# Fitting a helical minibinder to a YdhG-like protein

The chemical problem at this site is to cover a helical patch of alanine, valine and leucine while accommodating the charged and polar side chains around it, many of them acidic. The target is a YdhG-like domain-containing protein from Corynebacterium, and the binder is a 63-residue minibinder that meets it with two helices. All structures and outcomes here are computed, with no experiment behind them.

Target sequence: MTEGLSAVELQALNQQQRTTDLGTGGGGESVAEQKVREAAECLAAIEALDGPDRQIAELLHKVVQDEAAHLDHKTWNGFPAYARDGKVVVFFQPASKYDSRYGSIGFTEEAFLDDGDFWPTSFAVLAVSDKFEAKLRGLVVKAAG

Starting binder: SMSDEAARRAIQQMRDSFRAAPEGKITLEERRQFIARLLGALRAGDEQRARQIERELEEFIAQ

The predicted pose of the binder on its target:
């Protein structure tokens, strides 16, 4: 079992492996092509959202673009996700996809957020605000390295 | 055909253009359309097409 990955993260890695295996049967997708395709998929995932979910996802995307330009844009389990060297650092789980009253911004173990022996790794978000944006920018700068 | 270096350069130039765009200048749909066009050029190994797409994006943002 991969240490530090959630069950959802392990499922996504397993799915990615199966897709890669199937895609090599007649010729593989280059790394460059994969990055461009995944970036398009990230934007499509955001574009499919409505209301507060879309506003939060758009803000996260802008913050990553502004403060962490080295992160690749992709999806993780259909959600917007942002990765360093293929490993997801930060992602957004929309409220609508889980029939939840709030969306969730999550950071994985690849995020440089260590602070002693314990630190938060996810946040519930009801809506965008200036306070949320300021906090998110600080976290993304630190998390991305 | 396109070298790996040329492909990486095209991707980085497109990302830089999106970052430089003034707020509201380009919608998510428009960004996705430019990205899809770049993907087509990469799949075809067409460096001239990739450079034209970046020029069009830069002109779009500059207006």
């Amino acid at each position: 079992m991969t240490e530090g990955l959630s069950a959802v993260e392990l499922q996504a890695l397993n799915q990615q492996q199966r897709t890669t295996d199937l895609g090599t049967g007649g010729g593989g997708e280059s790394v460059a092509e994969q990055k461009v395709r995944e970036a398009a998929e990230c934007l499509a995932a955001i574009e499919a959202l409505d209301g507060p979910d879309r506003q939060i996802a758009e803000l996260l995307h802008k913050v990553v673009q502004d403060e962490a330009a080295h992160l690749d844009h992709k999806t993780w389990n259909g959600f917007p996700a942002y990765a360093r060297d293929g490993k997801v650092v930060v992602f957004f789980q929309p409220a609508s996809k889980y029939d939840s009253r709030y969306g969730s911004i999550g950071f994985t173990e690849e995020a440089f957020l260590d602070d002693g022996d314990f630190w938060p790794t996810s946040f519930a978000v009801l809506a965008v605000s200036d306070k949320f944006e300021a906090k998110l920018r600080g976290l993304v700068v630190k998390a991305a390295g | 055909s396109m070298s790996d270096e040329a492909a990486r350069r095209a991707i980085q130039q497109m990302r830089d253009s999106f970052r430089a765009a003034p707020e509201g200048k380009i919608t998510l749909e428009e960004r996705r359309q430019f990205i899809a066009r770049l993907l087509g050029a990469l799949r075809a190994g067409d460096e001239q097409r990739a450079r034209q797409i970046e020029r069009e994006l830069e002109e779009f943002i500059a207006q």

Each mutant carries one edit to the template, meaning the best design so far, and is compared with that template.

## The face of helix 2

The first mutant changes binder leucine 42 to lysine. The leucine rests against target Ala32, Glu33 and Val36. With this edit, the complex is predicted to form far less readily. No reliable binding arrangement emerges, probably because a charged amine is a poor cover for alanine and valine.

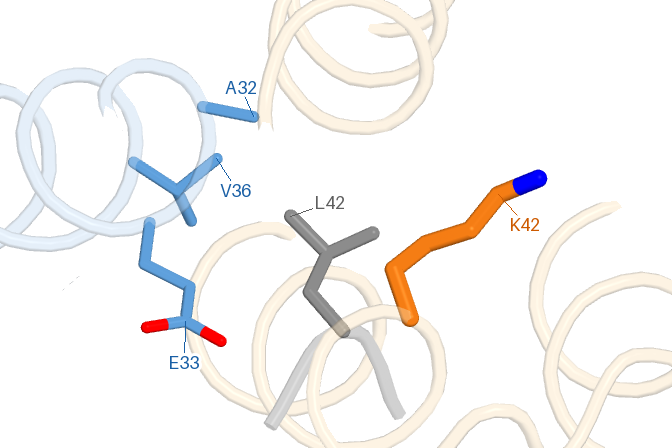
Leucine 42 to lysine, overlaid on the template pose near target Ala32, Glu33 and Val36, with the old side chain gray, the new one orange and target residues blue. Dashes in these pictures mark polar contacts in a single prediction; the text goes by what most predictions agree on, which may be fewer bonds.

Next is binder isoleucine 35 to phenylalanine, where the isoleucine sits among target Val36, Ala39, Ala40 and Leu43. Predicted binding is severely impaired. The mutant cannot be placed with confidence, and a plausible reason is that the ring is too bulky for closely apposed helices.

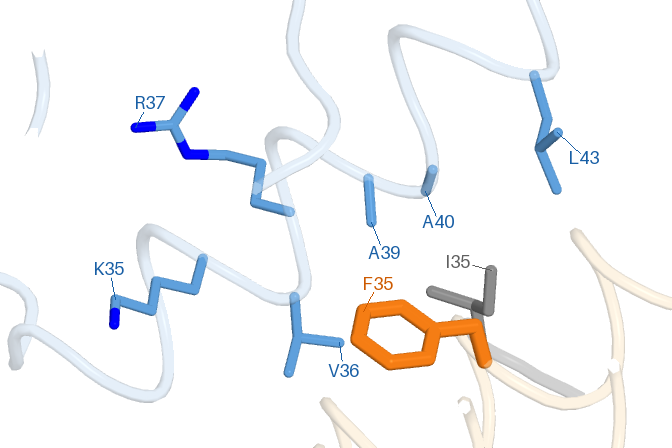
Isoleucine 35 to phenylalanine on the template pose, with target residues including Val36, Ala39, Ala40 and Leu43.

Binder leucine 39 to alanine shortens a side chain lying across target Glu33, Val36 and Arg37. The computed verdict is a large loss. There is no dependable complex to inspect, but a lone methyl group likely leaves Val36 and its neighbours poorly covered.

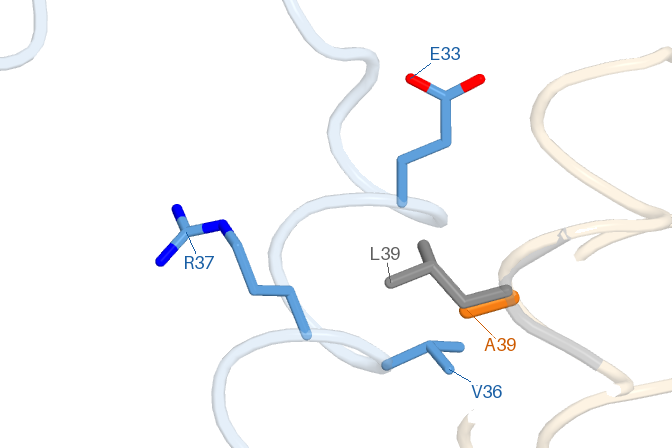
Leucine 39 to alanine on the template pose, beside target Glu33, Val36 and Arg37.

Binder leucine 38 to phenylalanine enlarges a residue that only grazes target Val36. Introducing it is expected to lower binding sharply. The binder's placement becomes uncertain, which so slight a contact hardly explains; the ring may disturb the binder's own packing.

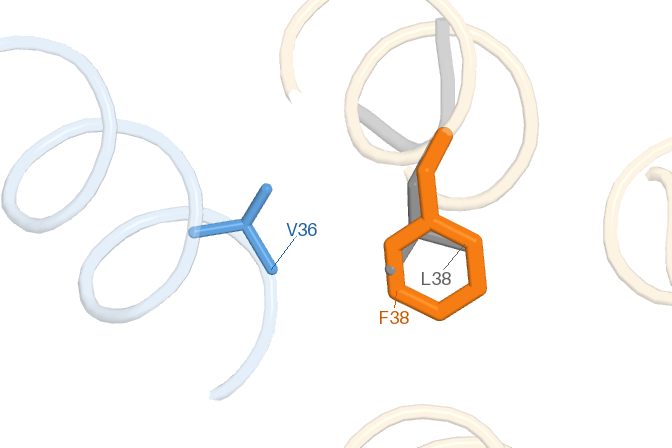
Leucine 38 to phenylalanine on the template pose, beside target Val36.

Binder arginine 43 to alanine replaces a residue that forms a salt bridge with target Glu29, leans on Glu33 and lies near the like charge of Arg37. The modelled complex forms far less readily and has no well-defined arrangement. Presumably the salt bridge and packing are worth more than relief from the repulsion.

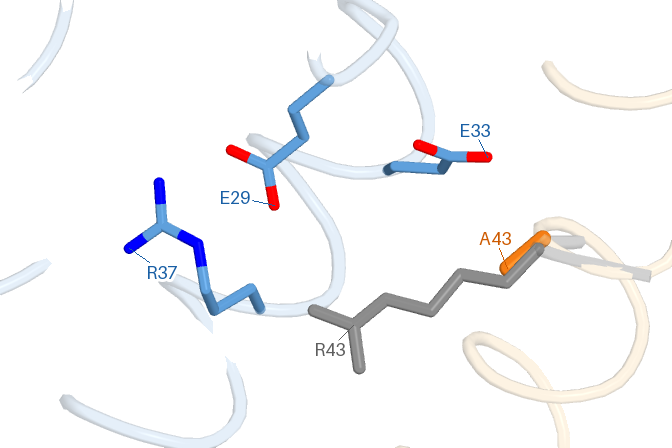
Arginine 43 to alanine on the template pose, with target Glu29, Glu33 and Arg37.

In binder arginine 32 to lysine, the original side chain runs along target Ala40, Leu43 and Ala44 and pairs with Glu47. In predicted binding, this mutant is badly impaired. No trustworthy contacts can be read from it, but positive charge alone is apparently insufficient here.

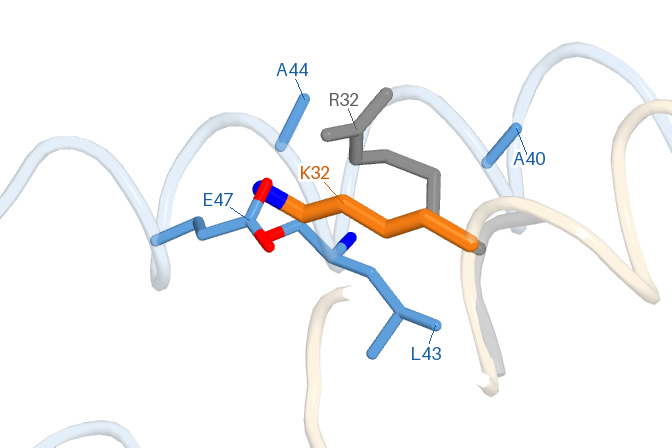
Arginine 32 to lysine on the template pose, with target Ala40, Leu43, Ala44 and Glu47.

## Helix 1 and the nonpolar patch

On helix 1, binder arginine 19 to valine replaces a residue that lies against target Gln65 and hydrogen-bonds to its backbone. The prediction comes back as a large loss. The binder finds no convincing position, perhaps because valine's side chain is short and cannot donate that hydrogen bond.

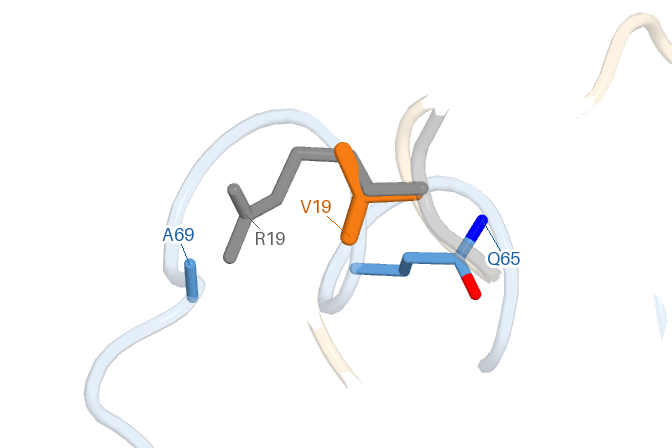
Arginine 19 to valine on the template pose, near target Gln65 and Ala69.

Binder alanine 7 to methionine lengthens a side chain that just brushes target Ala32. This edit is predicted to reduce binding greatly. With the complex poorly defined, the cause is unclear, though methionine may lack room here.

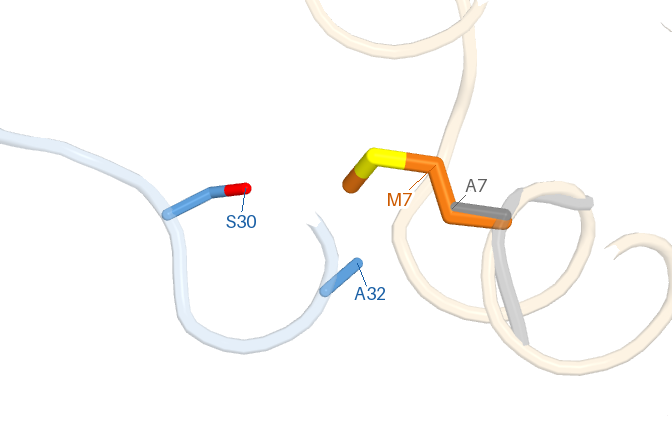
Alanine 7 to methionine on the template pose, near target Ser30 and Ala32.

Binder arginine 15 to histidine changes the salt-bridge partner of target Asp72. If the binder takes this edit, the complex is expected to form far less readily. Its geometry is uncertain, but histidine, shorter and mostly uncharged at neutral pH, is unlikely to sustain the ion pair.

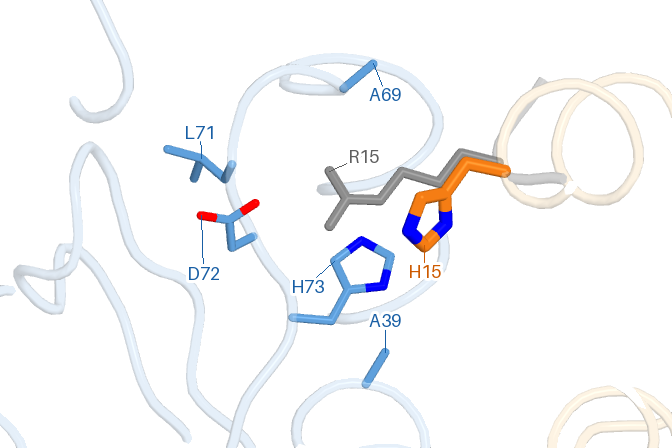
Arginine 15 to histidine, with target Ala39, Ala69, Leu71, Asp72 and His73.

Back on helix 2, binder isoleucine 35 to leucine moves a branch in the side chain facing target Val36, Ala39, Ala40 and Leu43. Modelled binding is heavily impaired, with no reliable placement. Since both an isomer and a larger ring fare poorly, the position seems to depend on isoleucine's particular shape.

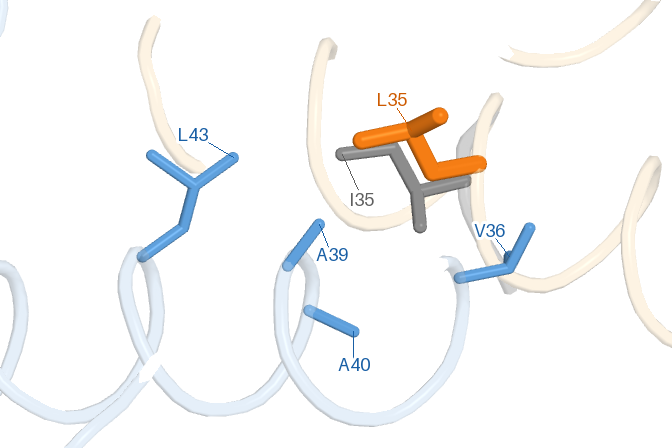
Isoleucine 35 to leucine on the template pose, with target Val36, Ala39, Ala40 and Leu43.

The template is still the starting binder for arginine 8 to methionine, at a helix 1 position with no persistent target contact. The computed verdict is a large gain. Met8 settles against target Ala32 and Lys35, and its flexible, nonpolar chain probably extends the covered patch. Removing a positive charge near Lys35 may also help. This mutant becomes the template.

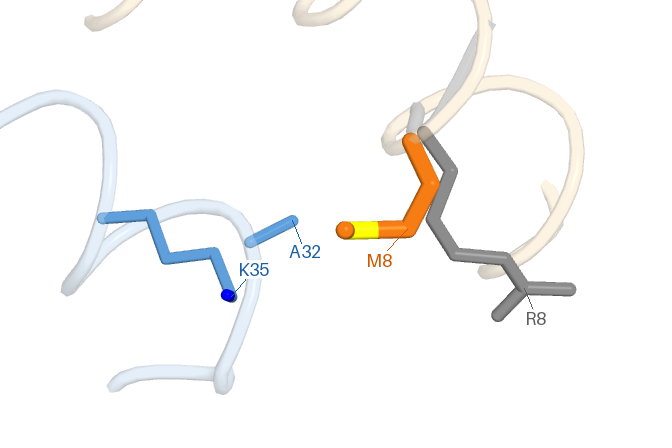
Arginine 8 to methionine, beside target Ala32 and Lys35.

## The polar rim and outer surface

On helix 2, binder arginine 31 to glutamine replaces a hydrogen-bond partner of target Gln65. Introducing it raises predicted binding. Gln31 only skims target Leu43, His61 and Gln65, so the contacts do not explain the gain, although a shorter, neutral residue may be easier to accommodate. The edit joins Met8 in the template.

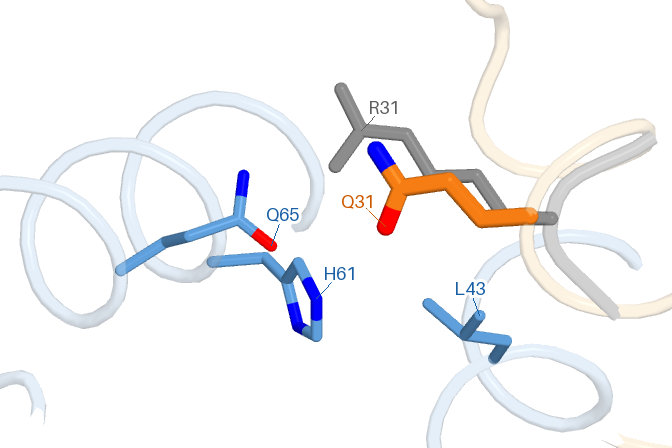
Arginine 31 to glutamine, with target Leu43, His61 and Gln65.

Binder serine 17 to glycine alters a helix 1 residue that makes no lasting contact with the target. The complex is predicted to form about as readily. Glycine makes no such contact either, which likely explains the tolerance, and the template keeps serine.

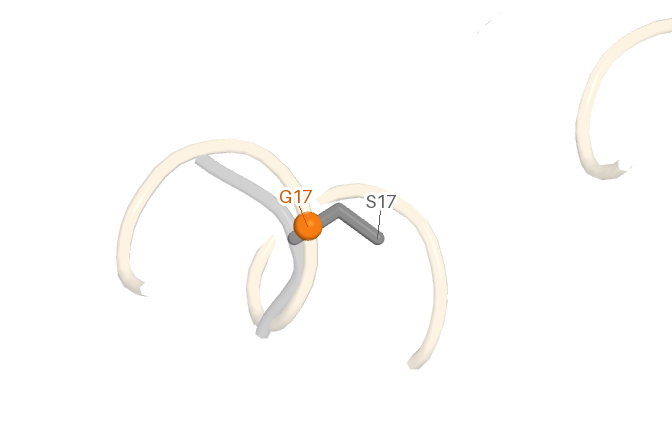
Serine 17 to glycine, with no target residue close enough to draw.

Binder glutamate 29 to lysine reverses a charge on helix 2. The glutamate forms a salt bridge with target Arg54 but also lies against the similarly charged Glu47. Binding-wise, the prediction is essentially unchanged. Lysine makes only glancing contact with target Glu47, so the lost attraction and the relieved repulsion may cancel. Glutamate stays.

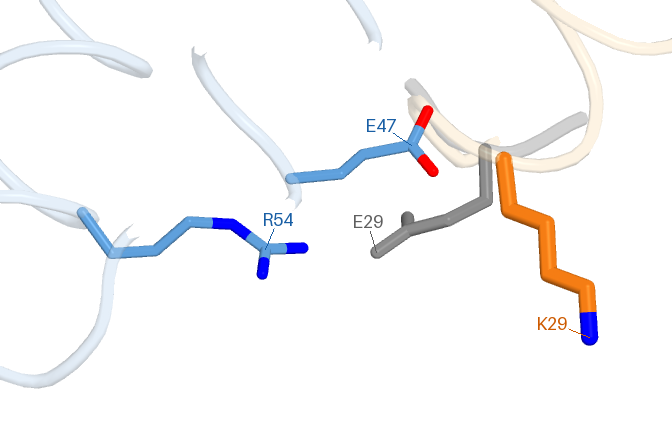
Binder glutamate 29 to lysine, with target Glu47 and Arg54.

## Along the target's main contact helix

Binder arginine 32 to valine shortens the side chain that spans target Ala40, Leu43, Ala44 and its salt-bridge partner Glu47. The modelled result is a large loss. Valine holds on to Leu43 alone, suggesting that it is too short to cover this stretch. Binder Arg15 gains hydrogen bonds to the backbone of target Ala69 and Leu71, evidently without compensating, and the template is unchanged.

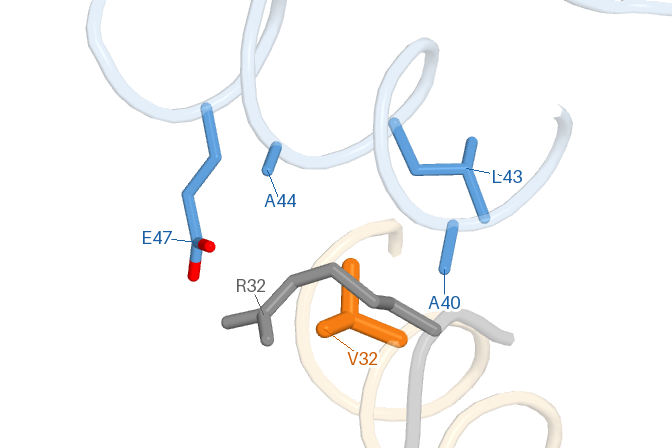
Arginine 32 to valine, with target Ala40, Leu43, Ala44 and Glu47.

On helix 1, binder isoleucine 11 to phenylalanine replaces a residue touching target Ala32 and Val36. This edit is expected to strengthen binding. The ring lies over target Lys35, Val36 and Ala39, plausibly filling space that isoleucine cannot reach.

The binder also appears to shift. Its Asp4 gains hydrogen bonds to target Ser30 and the Ala32 backbone, and its Arg15 to the backbone of target Ala69. Meanwhile, binder Leu42 loses its packing against target Ala32 and Glu33, as does binder Arg43 against Glu33. The benefit may therefore reflect the whole adjustment. Phe11 enters the template.

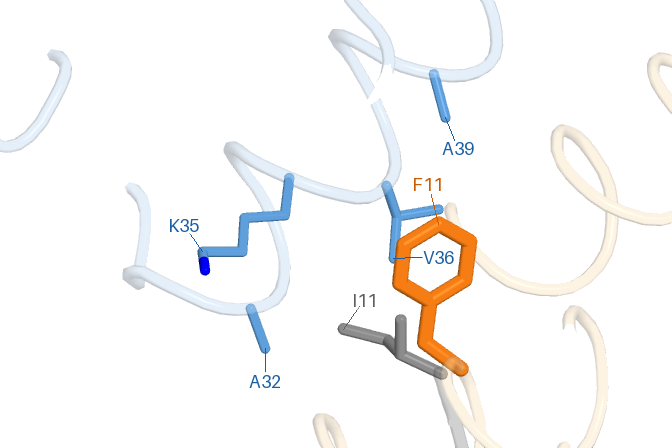
Isoleucine 11 to phenylalanine, with target Ala32, Lys35, Val36 and Ala39.

Binder arginine 32 to leucine puts a neutral side chain where arginine covers target Ala40, Leu43 and Ala44 and pairs with Glu47. The complex is computed to form about as readily, so arginine stays. Leucine gives up Glu47 but retains the nonpolar contacts, suggesting that coverage matters more than the salt bridge. Valine lacks that reach, while lysine may hold the patch less well with its flexible chain and strongly hydrated tip. The comparison is tentative because each edit is made on a different template.

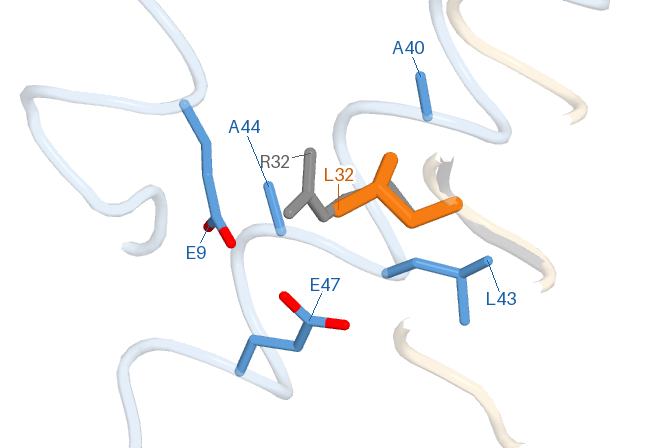
Arginine 32 to leucine, with the template overlaid on the mutant's pose near target Glu9, Ala40, Leu43, Ala44 and Glu47.

## The interface as a whole

The best design combines arginine 8 to methionine, arginine 31 to glutamine and isoleucine 11 to phenylalanine. It ranks far above the start in predicted binding, and its interface is modelled with confidence.

Final binder: SMSDEAAMRAFQQMRDSFRAAPEGKITLEEQRQFIARLLGALRAGDEQRARQIERELEEFIAQ

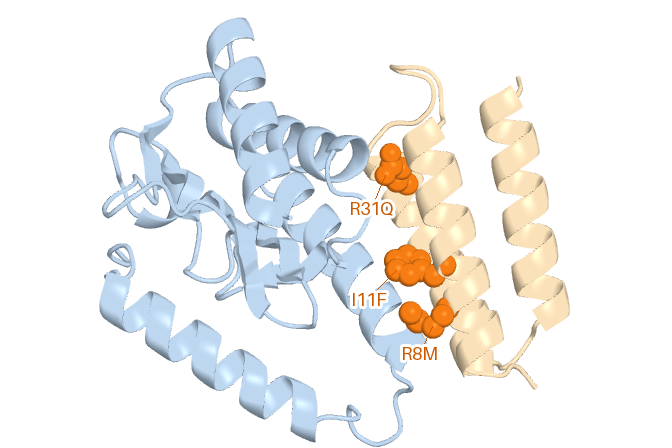
The final complex, with the target pale blue, the binder pale orange and side chains that differ from the start as orange spheres.

The predictions favor a closely fitted nonpolar surface over the target helix from Ala32 to Ala44. On the binder, that means flexible methionine at 8, an aromatic ring at 11, isoleucine at 35 and leucines at 39 and 42. Binder position 32 needs to cover target Ala40, Leu43 and Ala44, as arginine or leucine can.

Around that core, they favor long, charged arginines at binder positions 15, 19 and 43, reaching target Asp72, the backbone around Gln65 and Asp66, and Glu29, respectively. Binder position 31 does better with glutamine than arginine, while 17 tolerates glycine and 29 tolerates lysine.

The binder edits that the predictions argue against are added bulk at 7, 35 or 38, altered branching at 35, lysine at 32 or 42, valine at 32, and shortened side chains at 15, 19, 39 or 43.